The target is a META domain-containing protein from Rhodobacterales, and the binder is a minibinder of 85 residues. Every structure, contact and change in binding described here is computed; none has been measured.

Target sequence: MTRLLPLIVLLLLSACGRGGPVPPRESWALVSIGGVPYPAPATLGLGTDRYAGRGPCNAYSGQLAREVARLAFGVPETGEAACPALAAERTYLAYLTDVRAQDVTEGGSTLILTTGSGVELRFRPLTSGV

Starting binder, the first parent: SDREWVLRTFREFAERAKRRGDPAAYLRYQLILHWIEVFLSEEQLEELARRMREAYERAKRRGASPREVEEELSDVAREFLRGLQ

A model of the two together, with the target as the first chain:
Amino acid sequence: MTRLLPLIVLLLLSACGRGGPVPPRESWALVSIGGVPYPAPATLGLGTDRYAGRGPCNAYSGQLAREVARLAFGVPETGEAACPALAAERTYLAYLTDVRAQDVTEGGSTLILTTGSGVELRFRPLTSGV
Amino acid sequence: SDREWVLRTFREFAERAKRRGDPAAYLRYQLILHWIEVFLSEEQLEELARRMREAYERAKRRGASPREVEEELSDVAREFLRGLQ
Repeated sequence: MTRLLPLIVLLLLSACGRGGPVPPRESWALVSIGGVPYPAPATLGLGTDRYAGRGPCNAYSGQLAREVARLAFGVPETGEAACPALAAERTYLAYLTDVRAQDVTEGGSTLILTTGSGVELRFRPLTSGV
Repeated sequence: SDREWVLRTFREFAERAKRRGDPAAYLRYQLILHWIEVFLSEEQLEELARRMREAYERAKRRGASPREVEEELSDVAREFLRGLQ
């Protein structure tokens, strides 16, 4: 019993240390989902093994699994703020967790995330305003 | 009112998409409804309604089917929203 407690604590500390306070850099701004313009600001950053961003109401983050051109988004951790755009935020995060593939097109000016059902989430670079 | 008519229209289109098992169309209608309910001003909503009525009258004169009318009004809304960005 006593030996299992130290191992559990050590494993939890290791997981926390790896997923610590350094979020991936937000580099993408959401433009549209399924060909409909998104009505509020939302951003996304893609790291090696995590994602993070800001929805219209809340910051969010989670685990990201990668294989060549495939992505899998773990369930996001979000804040609990309610704002008028909360329904739009929930729609975005629900579709984000169904993404299976990514593509960067148009000379790096467009990120496309495609869900298992073929819905496209389109993003522009946050710093491409030139 | 224009708000009531536009809301009723896209709520009906969402129900049609659900009944025919078209989740991509259902998503598009839910996003359009988010715009109408929260983000459009009354002036923007009046303009959207005007464009939708004009498209409906043109489609009616052509004898468009209910599905063709749905597609045309959906296209009007998407283009209108795209122009706000």

Q: Arginine 28 lies on the binder's helix 2, where it rests on the target's Gly34 and Val36. Does the substitution arginine 28 to leucine weaken the predicted interaction between the binder and the target?

A: No, the interaction is predicted to be essentially unaffected, and the parent stays as it is. Leu28 still covers Gly34 and Val36, and the backbones of binder residues 24 and 28 now hydrogen-bond to the target's Tyr95. Against that, binder His34 loses its hydrogen bond to Thr91, and Trp35 and Val38 let go of Tyr38 and Pro84. The likely reading is that these gains and losses cancel, with leucine's greasy side chain covering Val36 about as well as arginine's long one.

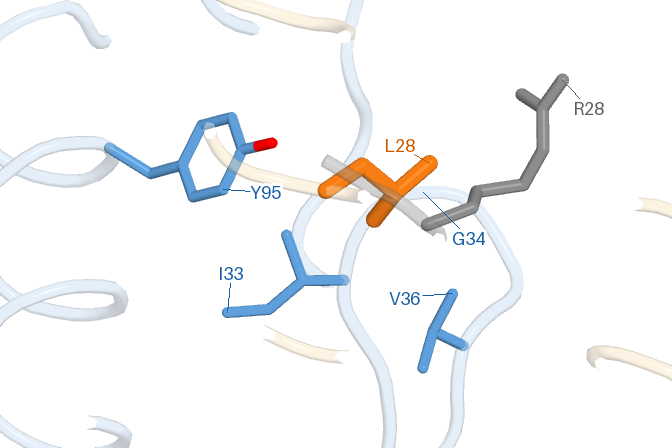
Arginine 28 to leucine, near the target's Ile33, Gly34, Val36 and Tyr95, with the old side chain in gray, the new one in orange and the target's residues in blue. Dashes in these pictures mark polar contacts in a single prediction; the discussion ignores those that don't recur across predictions.

Q: The same arginine 28, touching the target's Gly34 and Val36, is now changed to histidine. Would the arginine 28 to histidine variant be a stronger or a weaker candidate for binding the target?

A: Weaker, it seems, and by a large predicted margin, so the parent is kept. The model finds no placement of this variant that can be trusted, which leaves no new contacts to read. As an inference, a short polar ring replaces neither arginine's reach nor leucine's greasy cover.

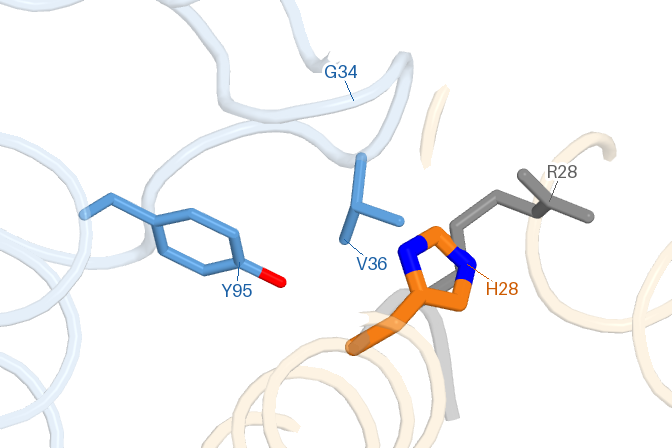
Arginine 28 to histidine, shown with the target's Gly34, Val36 and Tyr95.

Q: Glutamine 85, in the loop at the very end of the binder, lies against the target's Pro37. For the glutamine 85 to glutamate variant, indicate the direction of any predicted change in binding to the target.

A: Downward: binding is predicted to deteriorate, plainly though not drastically. The parent remains. Glu85 still touches Pro37, so the contacts do not explain the loss. The two side chains are nearly the same size, which makes the added negative charge the likeliest culprit.

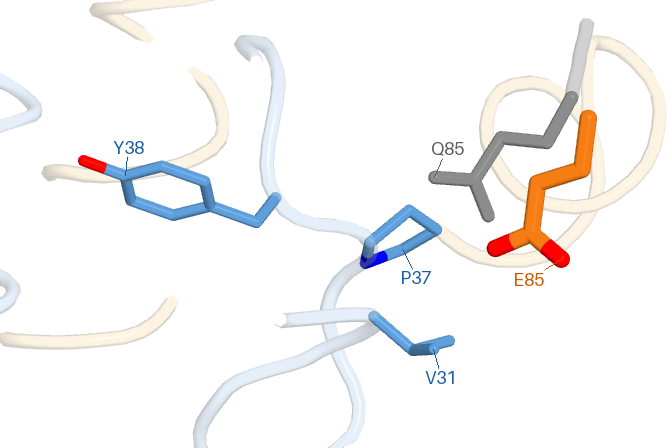
Glutamine 85 to glutamate, with the target's Val31, Pro37 and Tyr38.

Q: Four substitutions on helix 2 arrive together: histidine 34 to glutamine, tryptophan 35 to methionine, valine 38 to serine and phenylalanine 39 to methionine. In the parent, His34 touches the target's Ala87 and Ala88 and hydrogen-bonds to Thr91. Trp35 covers Pro37, Tyr38 and Pro39, and its side chain hydrogen-bonds to the backbone of Pro37. Val38 meets Pro84, and Phe39 meets Pro39, Ala40 and Ala85. What does this set do to predicted binding?

A: It weakens binding, by a large predicted margin, and the parent stands. Gln34 keeps the hydrogen bond to Thr91 but leaves the two alanines. Met35 reaches only Tyr38 and Pro39, without the hydrogen bond to Pro37. Ser38 shifts to Ala87, while Met39 keeps its old contacts and adds Ala88. Losing the broad aromatic ring of tryptophan and its hydrogen bond probably hurts, but the round cannot separate the four.

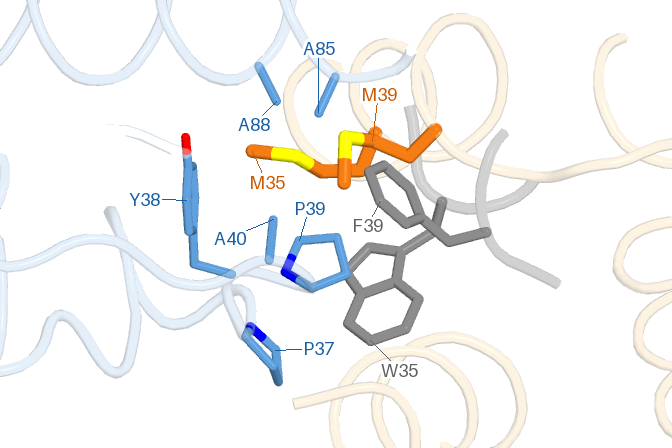
Tryptophan 35 to methionine and phenylalanine 39 to methionine, near the target's Pro37, Tyr38, Pro39, Ala40, Ala85 and Ala88.

Q: Two helices change at once. On helix 2, the substitutions are proline 23 to isoleucine and arginine 28 to glutamate; on helix 4, arginine 78 to alanine and leucine 81 to isoleucine. Pro23 only grazes the target's Tyr95, Arg28 rests on Gly34 and Val36, Arg78 on Val36, and Leu81 on Pro37. Is it true that this set would leave predicted binding to the target unaffected?

A: No, binding would drop, and the predicted fall is large. The parent is unchanged. No dependable placement emerges, so there are no contacts to compare. The set removes two positive charges and adds a negative one, which may matter, but blame cannot be assigned to any single substitution.

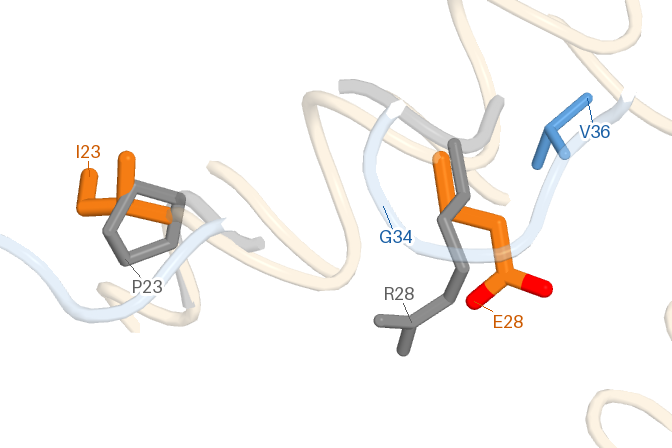
Arginine 28 to glutamate and proline 23 to isoleucine, laid onto the parent's pose beside the target's Gly34 and Val36.

Q: Leucine 31, on the face of helix 2, sits against the target's Ile33 and Val36. Does leucine 31 to tyrosine weaken the predicted interaction between the binder and the target?

A: Yes, it weakens the interaction, with a large predicted loss, and the parent is retained. The model no longer settles on a believable pose. The inference is one of size: tyrosine's ring is bulkier than leucine and carries a polar hydroxyl into a greasy contact.

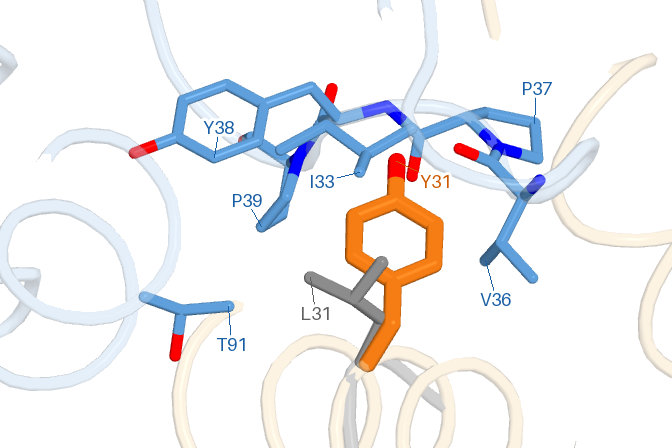
Leucine 31 to tyrosine, laid onto the parent's pose near the target's Ile33, Val36, Pro37, Tyr38, Pro39 and Thr91.

Q: Valine 38, further along helix 2, touches the target's Pro84. Would the valine 38 to leucine variant be a stronger or a weaker candidate for binding the target?

A: Weaker, it seems, and the predicted drop is large, so the parent holds. Leu38 keeps Pro84 and gains Ala85, yet the neighboring Phe39 loses its own contact with Ala85. Perhaps leucine, branching further out than valine, takes space that the phenylalanine was using.

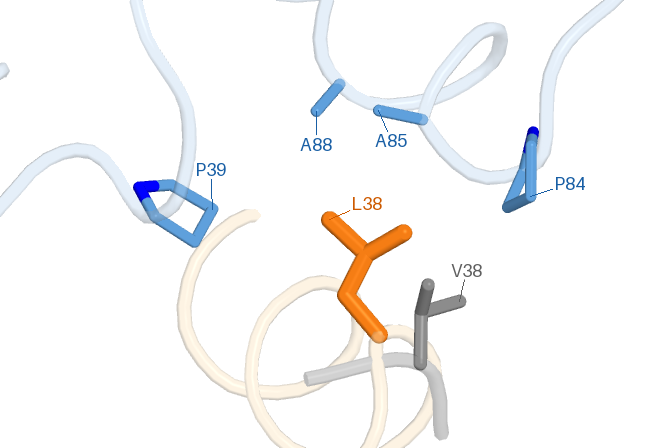
Valine 38 to leucine, with the target's Pro39, Pro84, Ala85 and Ala88.

Q: Leucine 27 on helix 2 faces the target's Ile33, Tyr95 and Val119. For the leucine 27 to isoleucine variant, indicate the direction of any predicted change in binding to the target.

A: Upward: binding is predicted to improve, by a clear but not large step. This variant becomes the parent, so Ile27 is carried forward. Ile27 touches the same three target residues, and the one new contact is binder Pro23 against Ser117. Contacts this similar hardly explain the gain; a better fit of isoleucine's branched shape is a reasonable guess.

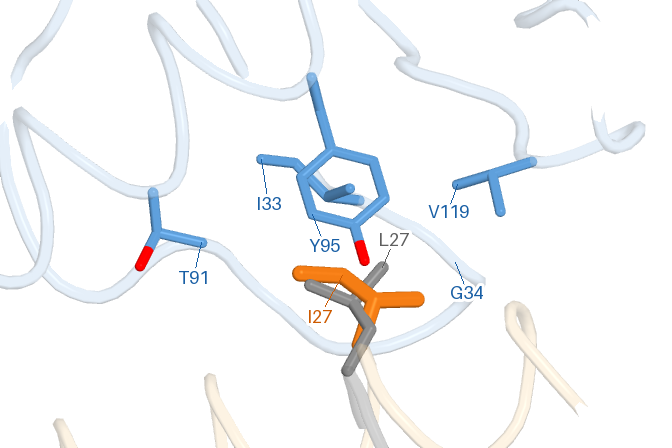
Leucine 27 to isoleucine, near the target's Ile33, Gly34, Thr91, Tyr95 and Val119.

Q: Three substitutions fall on helix 2 and one on helix 4: alanine 24 to phenylalanine, isoleucine 27 to tryptophan, phenylalanine 39 to alanine and arginine 82 to phenylalanine. In the parent, Ala24 grazes the target's Val119, Ile27 covers Ile33, Tyr95 and Val119, Phe39 covers Pro39, Ala40 and Ala85, and Arg82 rests on Pro37. What does this set do to predicted binding?

A: It weakens binding, with a large predicted loss, and the parent carrying Ile27 stays. No trustworthy placement is found. Two bulky rings enter where small or medium side chains sat, while a useful ring is removed at 39. Crowding is a fair suspicion, though the effects cannot be untangled.

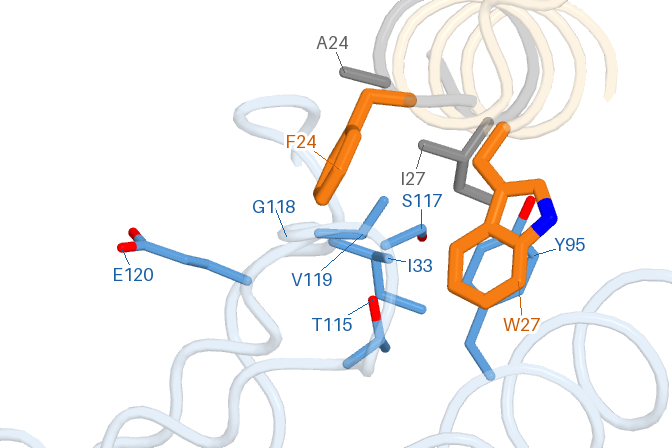
Isoleucine 27 to tryptophan and alanine 24 to phenylalanine, laid onto the parent's pose near the target's Ile33, Tyr95, Thr115, Ser117, Gly118, Val119 and Glu120.

Q: Alanine 24 on helix 2 becomes glutamine, and on helix 4 come arginine 78 to glutamate, leucine 81 to isoleucine and arginine 82 to tyrosine. Ala24 barely meets the target's Val119, Arg78 rests on Val36, and Leu81 and Arg82 both rest on Pro37. Is it true that this set would leave predicted binding to the target unaffected?

A: No, binding would drop, again by a large predicted margin, and the parent does not change. The model gives no reliable pose. Helix 4 loses two positive charges and gains a negative one, a plausible source of trouble, but nothing here isolates it from the other changes.

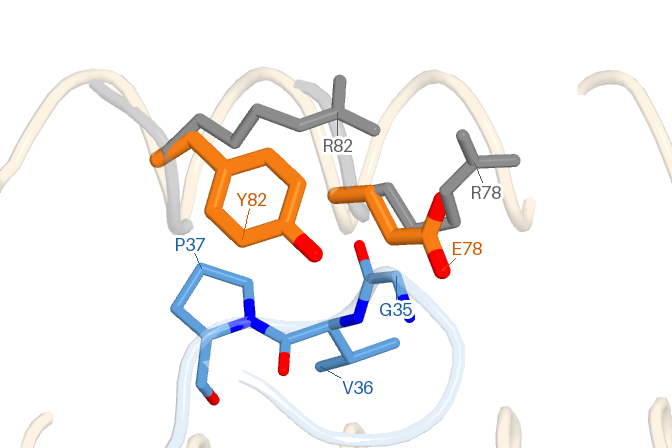
Arginine 82 to tyrosine and arginine 78 to glutamate, laid onto the parent's pose beside the target's Gly35, Val36 and Pro37.

Q: Valine 38, resting on the target's Pro84, is changed alone once more. Does valine 38 to isoleucine weaken the predicted interaction between the binder and the target?

A: No, the interaction is predicted to be essentially unaffected, and the parent keeps its valine. Ile38 still meets Pro84, and binder His34 picks up a contact with Thr91. Isoleucine branches at the same point as valine, which probably lets it take the same place without disturbance.

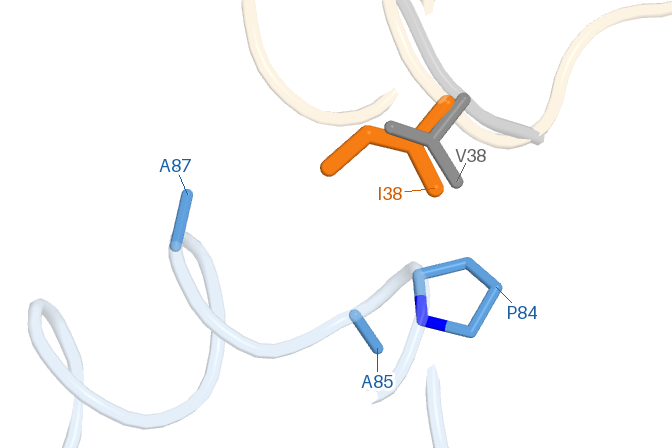
Valine 38 to isoleucine, with the target's Pro84, Ala85 and Ala87.

Q: The next round combines alanine 24 to arginine and leucine 31 to proline on helix 2, leucine 81 to glycine on helix 4, and glutamine 85 to proline in the end loop. Ala24 grazes the target's Val119, Leu31 covers Ile33, Val36 and Tyr38, and Leu81 and Gln85 both touch Pro37. Would this variant be a stronger or a weaker candidate for binding the target?

A: Weaker, it seems, with a large predicted loss, and the parent is kept. No confident arrangement at the target results. Proline and glycine both tend to disrupt helices, so the binder's own fold may suffer as well as its contacts, but the four changes share the blame unresolved.

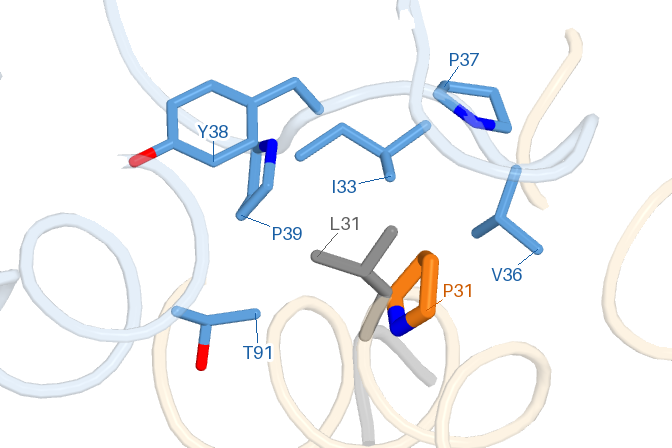
Leucine 31 to proline, laid onto the parent's pose near the target's Ile33, Val36, Pro37, Tyr38, Pro39 and Thr91.

Q: Helix 2 takes four substitutions: alanine 24 to arginine, arginine 28 to lysine, isoleucine 32 to methionine and phenylalanine 39 to methionine. Ala24 and Ile32 only brush the target, at Val119 and Val36 respectively. Arg28 rests on Val36, and Phe39 covers Pro39, Ala40 and Ala85. For this variant, indicate the direction of any predicted change in binding to the target.

A: Downward: binding is predicted to deteriorate greatly, and the parent remains. Arg24's side chain hydrogen-bonds to the backbone of Gly118, and Lys28 still touches Val36. Met32 has no lasting contact, however, and Met39 keeps only Pro39. Val38 moves from Pro84 to Ala85, and Arg78 leaves Val36. The thinner cover from residue 39, now without an aromatic ring, may be part of the cost; the share of each change is unknown.

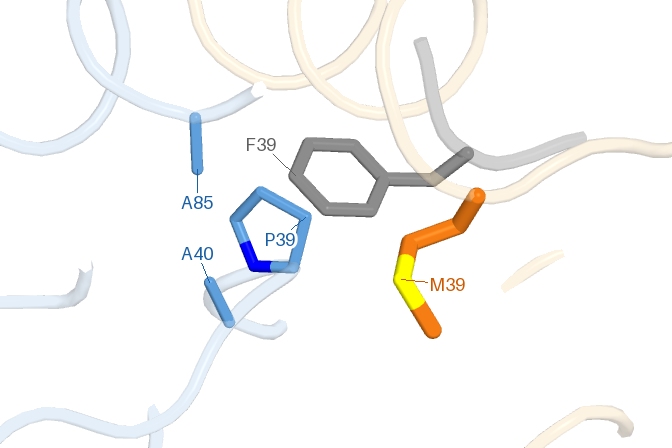
Phenylalanine 39 to methionine, with the target's Pro39, Ala40 and Ala85.

Q: Isoleucine 27 covers the target's Ile33, Tyr95 and Val119. What does isoleucine 27 to methionine do to predicted binding?

A: It weakens binding, plainly but not severely, and the parent keeps isoleucine. Met27 still reaches Ile33 and Tyr95 but loses Val119, and Pro23 loses Ser117. Binder Ile32 gains Val36. The lost cover over Val119 is the likeliest reason.

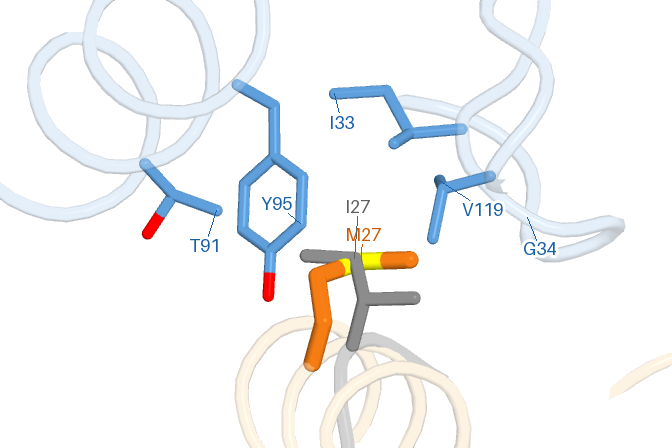
Isoleucine 27 to methionine, near the target's Ile33, Gly34, Thr91, Tyr95 and Val119.

Q: On helix 2, glutamine 30 goes to asparagine, isoleucine 32 to valine and histidine 34 to glutamate; on helix 4, leucine 81 goes to phenylalanine. Gln30 and Ile32 lightly touch the target's Tyr95 and Val36. His34 meets Ala87 and Ala88 and hydrogen-bonds to Thr91, and Leu81 rests on Pro37. Is it true that this set would leave predicted binding to the target unaffected?

A: No, binding would drop, with a large predicted loss, and the parent stands. Several contacts look healthy: Val32 on Val36, Phe81 on Pro37, and Glu34 on both alanines, with a side-chain hydrogen bond to the backbone of Ala88. Gln85 even gains hydrogen bonds to the backbones of Val31 and Tyr38. But Asn30 touches nothing steadily, the hydrogen bond to Thr91 is gone, and Ile27 loses Ile33 and Val119. That last loss may weigh most, though the round cannot prove it.

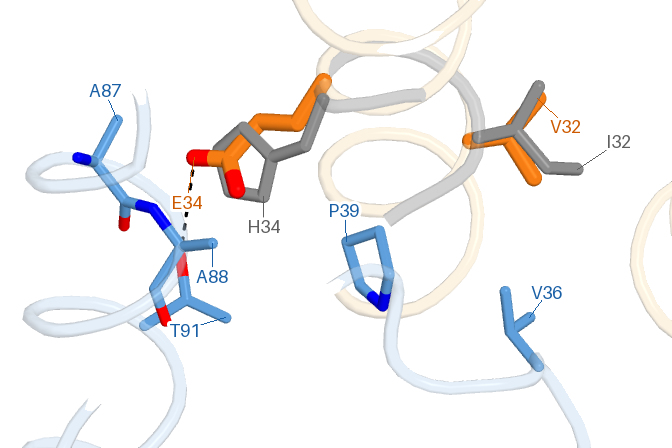
Histidine 34 to glutamate and isoleucine 32 to valine, near the target's Val36, Pro39, Ala87, Ala88 and Thr91.

Q: Isoleucine 27, with its contacts to the target's Ile33, Tyr95 and Val119, is tested again by itself. Does isoleucine 27 to serine weaken the predicted interaction between the binder and the target?

A: Yes, it weakens the interaction, by a large predicted margin, and isoleucine stays in the parent. Ser27 reaches only Tyr95, while Ile32 gains Val36. Serine is probably too small to fill the space isoleucine occupied.

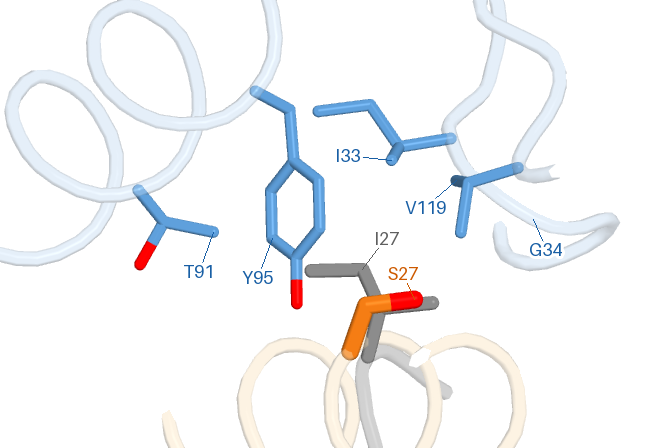
Isoleucine 27 to serine, near the target's Ile33, Gly34, Thr91, Tyr95 and Val119.

Q: Phenylalanine 39 rests on the target's Pro39, Ala40 and Ala85. Would the phenylalanine 39 to tyrosine variant be a stronger or a weaker candidate for binding the target?

A: Weaker, it seems, and the predicted loss is large for the addition of one hydroxyl group. The parent is unchanged. Tyr39 keeps only Pro39. Elsewhere Ile27 loses Ile33, His34 loses its hydrogen bond to Thr91, and Val38 loses Pro84, while Ile32 gains Val36. The inference is that a polar hydroxyl is poorly suited to this greasy patch.

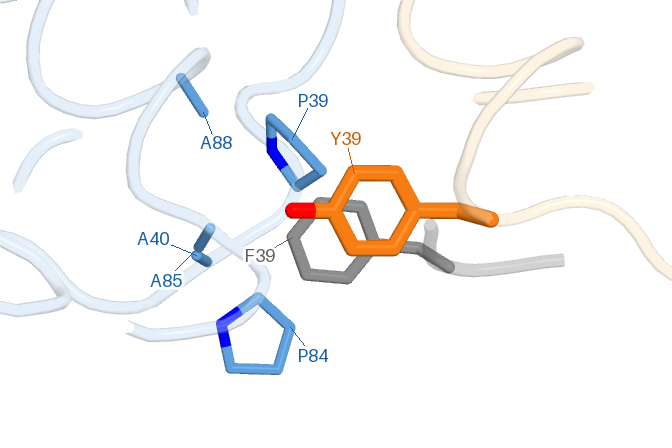
Phenylalanine 39 to tyrosine, with the target's Pro39, Ala40, Pro84, Ala85 and Ala88.

Q: Helix 2 receives four substitutions: isoleucine 27 to glutamate, glutamine 30 to serine, histidine 34 to glutamine and valine 38 to isoleucine. Ile27 covers the target's Ile33, Tyr95 and Val119, and Gln30 grazes Tyr95. His34 touches Ala87 and Ala88 and hydrogen-bonds to Thr91, and Val38 rests on Pro84. For this variant, indicate the direction of any predicted change in binding to the target.

A: Upward: binding is predicted to improve, by a clear step, and all four substitutions pass into the new parent. Glu27 hydrogen-bonds to Tyr95 and still touches Tyr95 and Val119. Ser30 makes no steady contact. Gln34 keeps the hydrogen bond to Thr91, and Ile38 takes over Ala87 and Ala88. Leu31 gains Tyr95, Ile32 gains Val36 and Trp35 gains Ala88, while Pro23 loses Ser117, Leu31 loses Tyr38 and Trp35 stops resting on Pro37. The new hydrogen bond from residue 27 is an attractive explanation, but only valine 38 to isoleucine has been tried alone, where it changed little, so the credit belongs to the set.

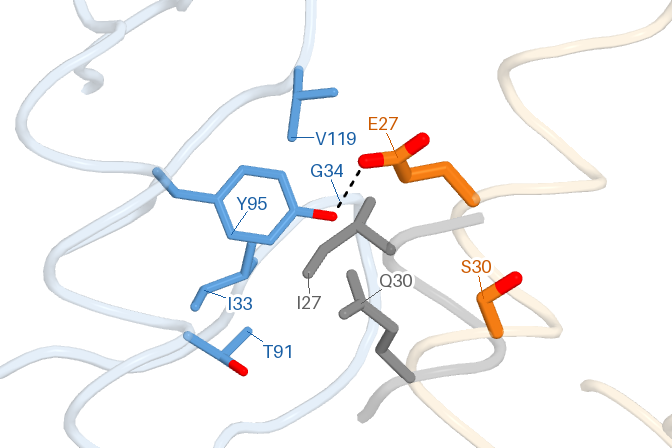
Isoleucine 27 to glutamate and glutamine 30 to serine, near the target's Ile33, Gly34, Thr91, Tyr95 and Val119.

Q: From this new parent come glutamate 27 to tyrosine, leucine 31 to glutamine and tryptophan 35 to valine on helix 2, with leucine 84 to glutamine on helix 4. Glu27 hydrogen-bonds to the target's Tyr95 and touches Val119. Leu31 covers Ile33, Val36 and Tyr95. Trp35 covers Tyr38, Pro39, Ala88 and Thr91, and its side chain hydrogen-bonds to the backbone of Pro37. Leu84 meets Pro39. What does this set do to predicted binding?

A: It weakens binding, by a large predicted margin, and the parent is retained. No trustworthy pose is found. Two greasy leucines become polar and the large tryptophan becomes small, so lost greasy cover is a sensible inference, without a verdict on any one change.

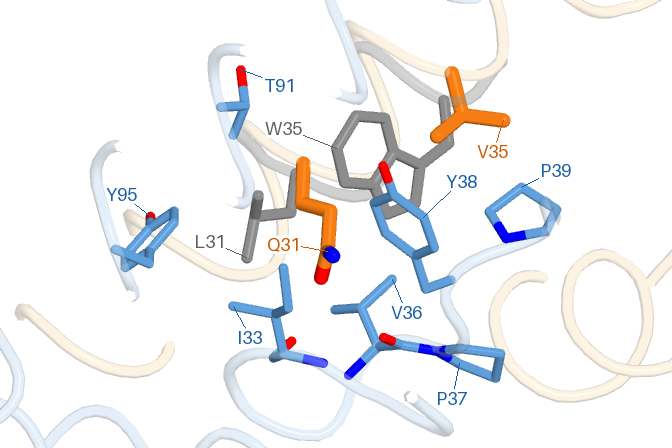
Tryptophan 35 to valine and leucine 31 to glutamine, laid onto the parent's pose near the target's Ile33, Val36, Pro37, Tyr38, Pro39, Thr91 and Tyr95.

Q: Which design stands as the overall best, and how does it compare with the start?

A: It is the parent carrying Glu27, Ser30, Gln34 and Ile38, and it is predicted to bind far better than the starting design.

Best binder sequence: SDREWVLRTFREFAERAKRRGDPAAYERYSLILQWIEIFLSEEQLEELARRMREAYERAKRRGASPREVEEELSDVAREFLRGLQ

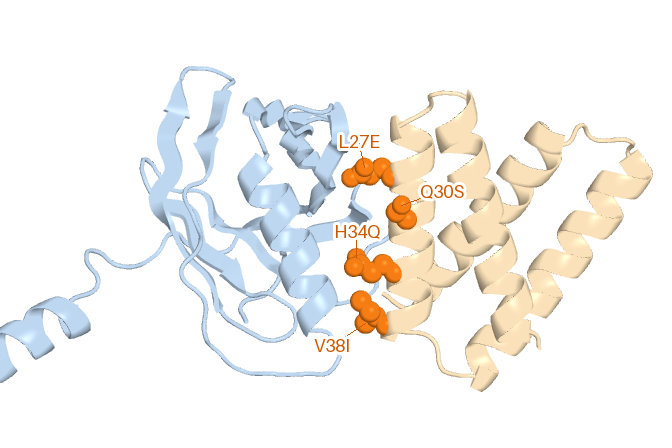
The whole complex, with the target in pale blue, the binder in pale orange and the side chains that differ from the start as orange spheres.

Q: What does this target want from a binder, as far as the predictions show?

A: They favor a largely greasy face on helix 2, with a few well-placed polar groups. Position 27 should cover the target's Tyr95 and Val119: isoleucine beats leucine, methionine and serine, and glutamate does well within its winning set. Position 31 favors leucine, since tyrosine alone is costly and proline and glutamine appear only in losing sets. Position 38 favors valine or isoleucine over leucine. Position 39 favors phenylalanine, and even tyrosine is a poor substitute.

Tryptophan 35 is best kept for its broad cover and its hydrogen bond to Pro37, though its replacements were tried only in company. At 34, glutamine can hold Thr91, but it appears in both a winning and a losing set. At 28, arginine or leucine serves, while histidine does not.

On helix 4, the safer course is to keep Arg78, Leu81, Arg82 and Leu84 around Val36, Pro37 and Pro39; every set that altered them lost, without showing which change was to blame. At the end loop, neutral glutamine 85 is favored over glutamate. What to avoid, then, is a polar group or extra bulk pushed into the greasy contacts, a side chain too small to fill them, and several contact residues replaced at once without testing them singly.